How does a binder grip a surface where a helix rich in methionine and glutamine runs beside flexible loops? Greasy side chains need cover, while polar groups that lose their water need new partners. This is the problem posed by the bacterial nucleoid-associated protein A2Y83_04975, and the binder here is a nanobody. All structures and binding outcomes below are predictions, untested by experiment.

Target sequence: MFNKLKQFKDMRDQAKQMQNALSKETAEGTGAWGKVKVTMDGNMEIIKLEIADEMMANKEKLADGIKDAHKDAMKRIQKIMAKKMQEMGGFGNFPWLS

Starting nanobody: QVQLQESGGGLVQAGGSLRLSCAASGTNFRILASGWYRQAPGKEREFVATIFSAGVTAYADSVKGRFTISRDNAKNTVYLQMNSLKPEDTAVYYCAVVAKLTGSLRGALLYWGQGTQVTVSS

The two are predicted to dock like this:
Amino acid sequence: MFNKLKQFKDMRDQAKQMQNALSKETAEGTGAWGKVKVTMDGNMEIIKLEIADEMMANKEKLADGIKDAHKDAMKRIQKIMAKKMQEMGGFGNFPWLS
Amino acid sequence: QVQLQESGGGLVQAGGSLRLSCAASGTNFRILASGWYRQAPGKEREFVATIFSAGVTAYADSVKGRFTISRDNAKNTVYLQMNSLKPEDTAVYYCAVVAKLTGSLRGALLYWGQGTQVTVSS
């Protein structure tokens, strides 16, 4: 006999397992000819930002580099996620709970 | 919180077309990905299509070339154009959206619609 409290806990645990698995997928985007690097995970969170020292001399070029690196990282992580969805038939029946 | 409203389902003959819509509403959210899943009676829910915020798409093999996912960002609405429909496409179609609430410390969350019935007769 299935307990409703156990069912809610199992769904929460599965959601956490999915978030943890997605956090292990990463992609690096670059801007400013490689002098700015953004790393994103499969939850589409930025987990690292690297800026070469020479970029500190011009705020506008640094800002453009960060925007470019972010766009590049977003596209790359989304391609990885799309491929996984294609291969696995989507993320299945794992609802994400708030 | 994000609420999803599907529409566009119905009865259609094989070879026909339908266009599903899913409107997302709520306050202060950003959509990262939108998609469609479907569930036929007695079967598990299966992935149909997704579109990510950067425009990247993915499709189940069973629908490639027949279904097209698209979106209208101004309306927070995702669409599924279903062409060359077959009886095996009969299912309840669910909209799913991955969204992050503005100002939240939580990561993105997955929201589900209530489903819309698509029935394809031979």

Numbering is sequential along each chain, not by an antibody scheme. Changes always refer to the binder. Each variant is built on and compared with the reference, the best design so far, initially the starting nanobody.

We begin with F52E/A58G/L110I. In CDR2, Phe52 rests against target Met44, Gln78, Met81, Ala82 and Met85, and Ala58 against target Ala82; in CDR3, Leu110 meets target Trp96. The variant is expected to be a weaker binder. No reliable pose emerges, plausibly because a carboxylate is costly to bury among methionines.

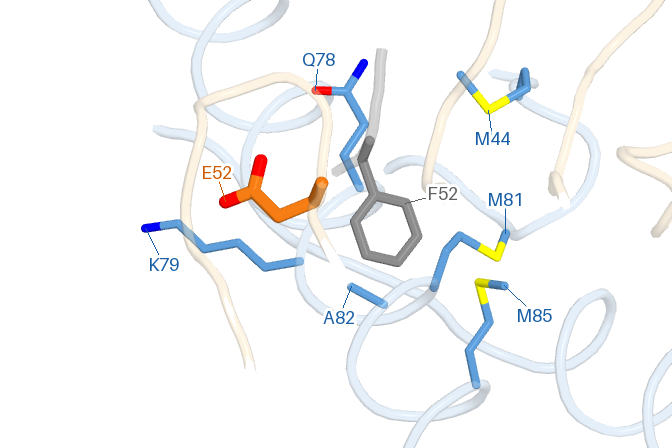
F52E beside target Met44, Met81 and Met85, with the old side chain gray, the new one orange and target residues blue. Only one of the repeated predictions is pictured each time, with dashes for its possible hydrogen bonds; some don't hold up in repeat predictions, and the text doesn't count them.

In T50Y/V56Q/G107N/L110W, every replacement is larger. Thr50 contacts target Met85, Val56 target Gln78 and Lys79, and Leu110 target Trp96, while Gly107 grazes target Glu45. A much weaker binder is expected. Its placement is uncertain, and crowding is one possible cause.

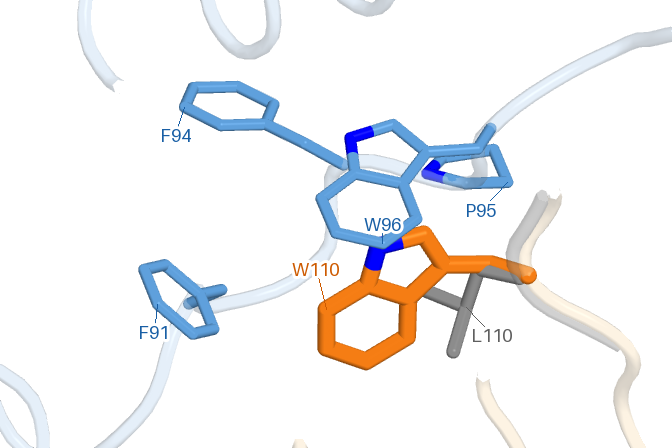
L110W overlaid on the reference pose, near target Phe91 and Trp96.

Consider L32P/Y59F/G107V. Leu32 of CDR1 lies against target Met44, while Tyr59 and Gly107 just reach target Gln86 and Glu45, respectively. Predicted binding is about the same, so the reference stays. Pro32 keeps the methionine contact, Val107 meets target Ala15, and hydrogen bonds join the Phe59 backbone to target Gln86 and Lys100 to the backbone of target Asn43. Extra contacts need not mean a better design.

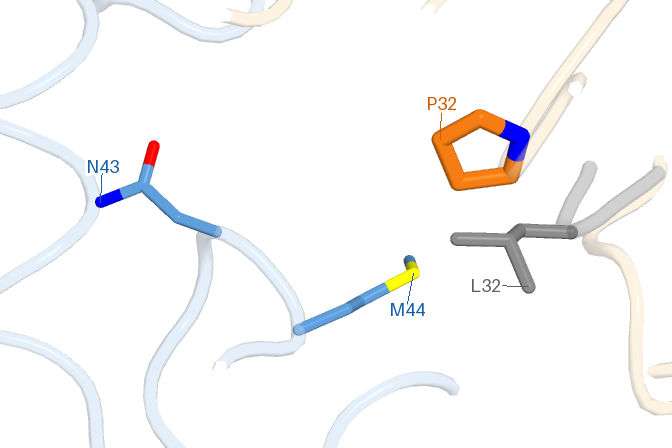
L32P beside target Asn43 and Met44.

G55Y/Y59Q/R106N alters residues that only skim target Gln78, Gln86 and Ser98, respectively. This is expected to be a weaker binder. It docks differently, with none of the new residues in lasting contact. Such faint original contacts hardly explain the loss.

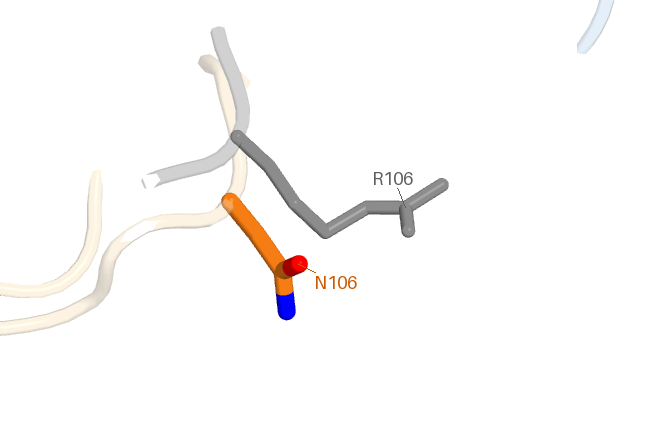
R106N with the reference binder overlaid on the new pose and no target residue close enough to draw.

F52R/A54I/V56T involves the Phe52 ring and two neighbors along the target helix. Ala54 touches target Lys75 and hydrogen-bonds through its backbone to target Gln78, which Val56 also contacts. The prediction is a much weaker binder, with no dependable pose. Arginine may be ill suited to the ring's largely nonpolar surroundings.

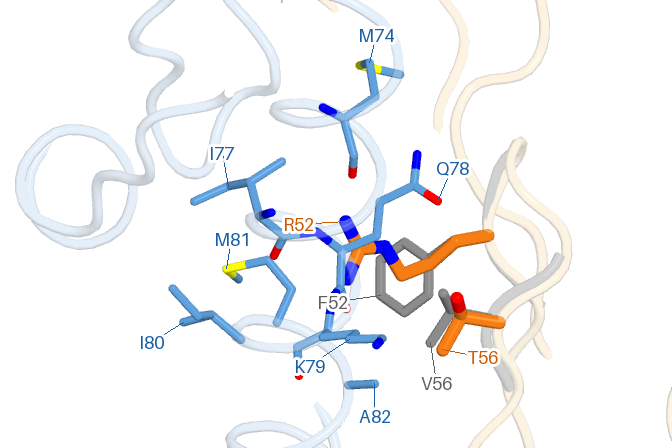
F52R/V56T overlaid on the reference pose, near target Gln78, Lys79 and Met81.

In T50V/F52R/T57I, the original Thr50 and Phe52 share target Met85, and Thr57 brushes target Ala82. This variant is expected to bind much more weakly and cannot be placed reliably. Arg52 is again a suspect, though its companions may contribute.

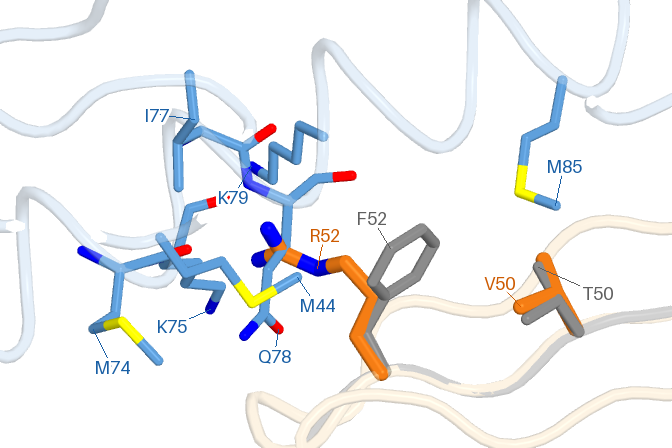
T50V/F52R overlaid on the reference pose, near target Met44, Gln78 and Met85.

Now take S53D/G55S/L109V/L110I. Ser53 hydrogen-bonds to target Gln78, with Gly55 close by; Leu109 grazes target Leu97 and Ser98, and Leu110 leans on target Trp96. A weaker binder is expected, and its pose is unresolved. Aspartate may disturb the hydrogen bond, or the beta-branched residues may fit the target loop poorly.

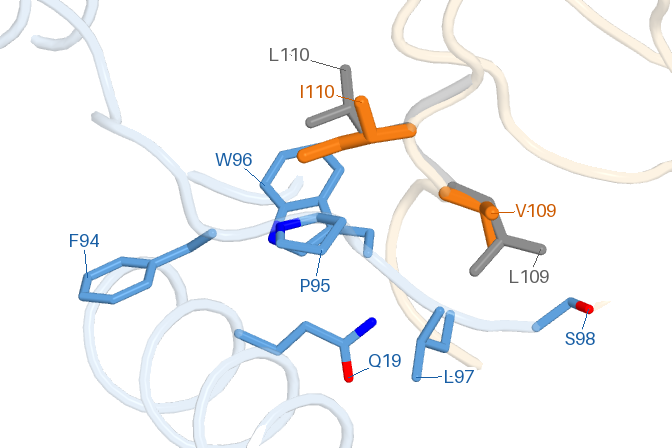
L109V/L110I overlaid on the reference pose, near target Trp96, Leu97 and Ser98.

F52Y/A108I/L109D adds a hydroxyl to the ring facing the target methionines. Ala108 has no stable partner, and Leu109 lightly touches target Leu97 and Ser98. The result is expected to be a much weaker binder. Without a trustworthy pose, we can only suspect the cost of burying the hydroxyl or of placing a charge near the target's leucine.

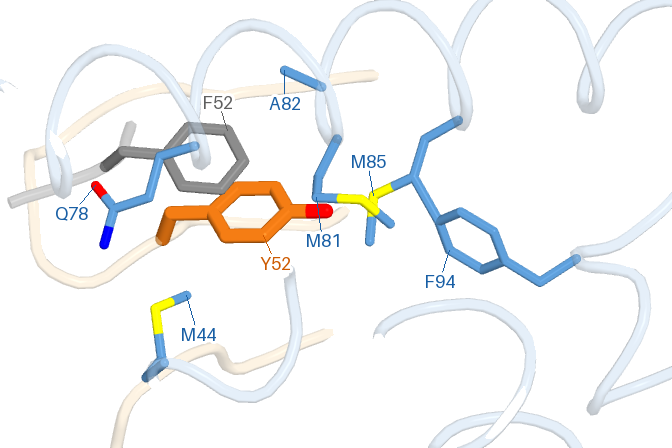
F52Y among target Met44, Met81, Met85 and Phe94.

Y59S/K100R/L110G affects Tyr59 at the edge of target Gln86, the salt bridge from Lys100 to target Glu45, and Leu110 against target Trp96. Expected binding is essentially unchanged, and the reference stands. Arg100 preserves the bridge, and Gly110 keeps only faint contact. Compensation may come from the Ser59 backbone bonding to target Gln86 and from binder Val98 reaching target Leu97.

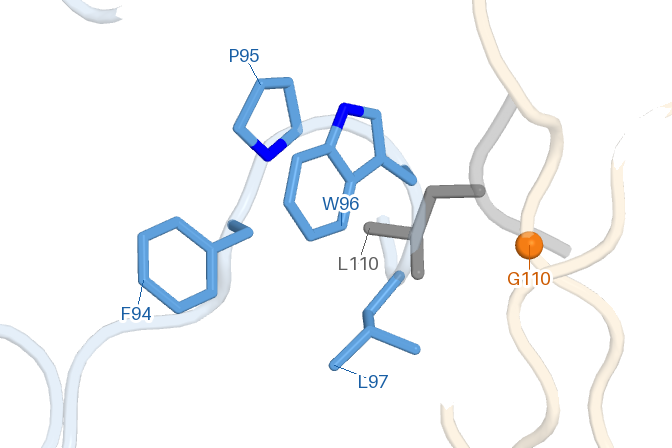
L110G beside target Trp96 and Leu97.

T50M/F52I/S53T replaces two partners of target Met85 and the serine bonded to target Gln78. Binding is predicted to be much weaker, and no pose is convincing. Isoleucine is nonpolar too, so shape may matter at position 52, although the other changes cloud that inference.

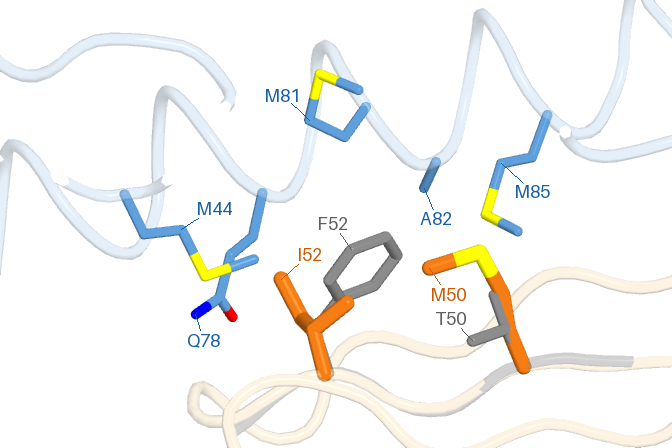
T50M/F52I overlaid on the reference pose, near target Met81 and Met85.

In A33F/V98A/R106V/L110F, Ala33 starts without a steady partner, Val98 and Leu110 both touch target Trp96, and Arg106 skims target Ser98. The variant is expected to be a stronger binder and becomes the reference. The pose shifts: Phe33 covers target Met85 and Phe91, while Phe110 meets target Phe91 and Trp96 and forms a backbone-to-backbone hydrogen bond with target Leu97. Ala98 and Val106 make no lasting contact. The two rings probably extend the hydrophobic core, though no change is tested alone.

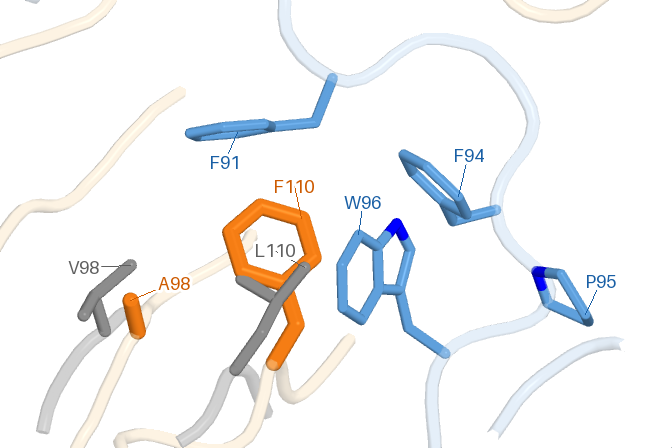
V98A/L110F beside target Phe91 and Trp96.

F52Y/A58F/Y59L/F110L acts on both regions. Phe52 and Ala58 share target Ala82, the Tyr59 backbone now bonds to target Gln86, and Phe110 lies against target Phe91 and Trp96. A much weaker binder is expected, with no secure placement. Added bulk against the helix and the loss of the ring at 110 could both contribute.

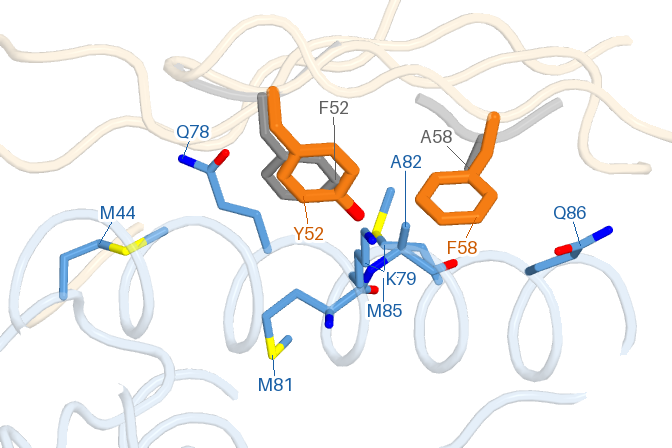
F52Y/A58F near target Met81, Ala82, Met85 and Gln86.

Turn to S53T/K100A/T102G. Ser53 bonds to target Gln78, Lys100 pairs with target Glu45, and Thr102 has no regular contact. This variant is expected to be a much stronger binder, and all three changes carry forward. Thr53 keeps the hydrogen bond, while Ala100 and Gly102 have no steady partners. Elsewhere, binder Tyr37, Ala54 and Ser104 gain contact with target Gly90, Lys75 and Met44, respectively. Smaller residues may let CDR3 settle closer, outweighing the lost salt bridge.

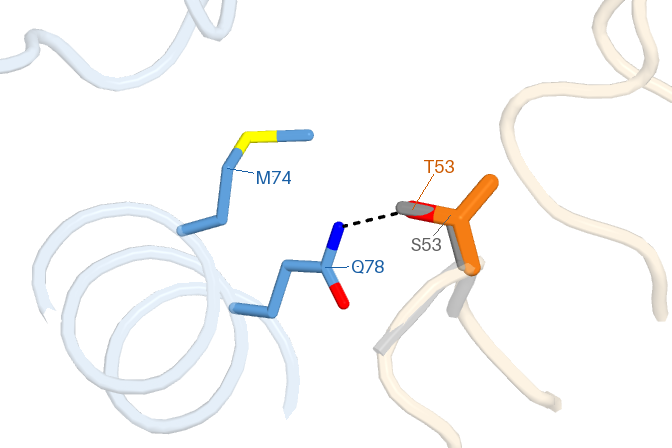
S53T beside target Met74 and Gln78.

F52V/Y59T/S104N/F110Y starts from Phe52 on the target helix, Tyr59 grazing target Gln86, Ser104 touching target Met44 and bonding to target Glu45, and Phe110 against target Met18 and Trp96. The expectation is a much weaker binder. Its pose is uncertain; valine may leave a cavity where the ring was.

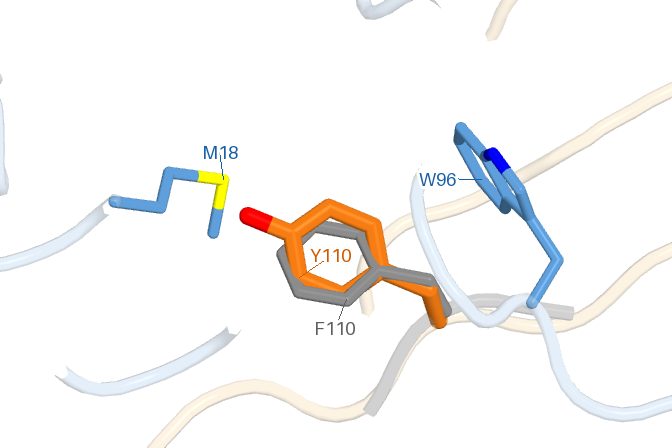
F110Y overlaid on the reference pose, near target Met18 and Trp96.

F52S/S104H/L105F replaces Phe52 on the target helix, along with Ser104 and Leu105, which both contact target Met44. Leu105 also pairs backbones with target Asn43. This is expected to be a much weaker binder, and it finds no reliable pose. Serine probably leaves the methionines uncovered, and the larger CDR3 residues may crowd the target loop.

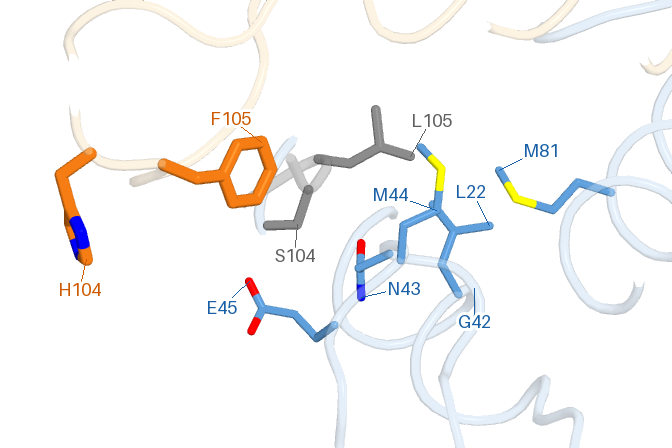
S104H/L105F overlaid on the reference pose, near target Asn43, Met44 and Glu45.

In G55D/A58V/Y59F, Ala58 begins against target Ala82, while Gly55 and Tyr59 brush target Gln78 and Gln86. A stronger binder is expected, and it becomes the reference. Val58 spans target Ala82, Met85 and Gln86, the Phe59 backbone bonds to that glutamine, and Asp55 stays peripheral. Valine's modest extra bulk is a plausible cause, since Y59F also appears in a variant with no predicted gain.

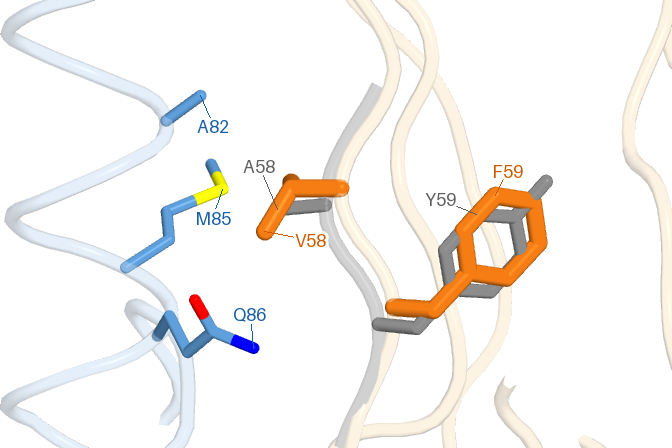
A58V/Y59F beside target Ala82, Met85 and Gln86.

This reference is the best design overall and is expected to be a much stronger binder than the start. It carries A33F/S53T/G55D/A58V/Y59F/V98A/K100A/T102G/R106V/L110F.

Final sequence: QVQLQESGGGLVQAGGSLRLSCAASGTNFRILFSGWYRQAPGKEREFVATIFTADVTVFADSVKGRFTISRDNAKNTVYLQMNSLKPEDTAVYYCAVAAALGGSLVGALFYWGQGTQVTVSS

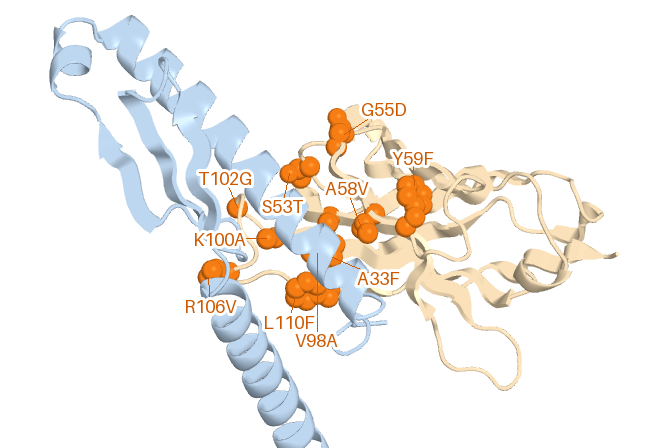
The final complex, with the target pale blue, the binder pale orange and side chains that differ from the start as orange spheres.

What does this target want? The predictions favor hydrophobic cover over its Met81, Ala82 and Met85, centered on binder Phe52 and extended by Phe33, Phe47, Thr50 and a compact Val58. They also favor binder Phe110 and Trp112 against target Trp96, with backbone hydrogen bonds to target Leu97. Small hydroxyl side chains suit the rim, where binder Thr53 bonds to target Gln78 and binder Ser104 to target Glu45, while binder Leu105 lies along target Asn43 and Met44. Small residues at binder positions 100 and 102 fit well, and the salt bridge appears dispensable.

Above all, the predictions argue against replacing binder Phe52. Every variant that does so, even with tyrosine, is expected to be weaker, although each carries other changes. With the same caveat, they discourage large side chains at binder positions 50, 58 and 104.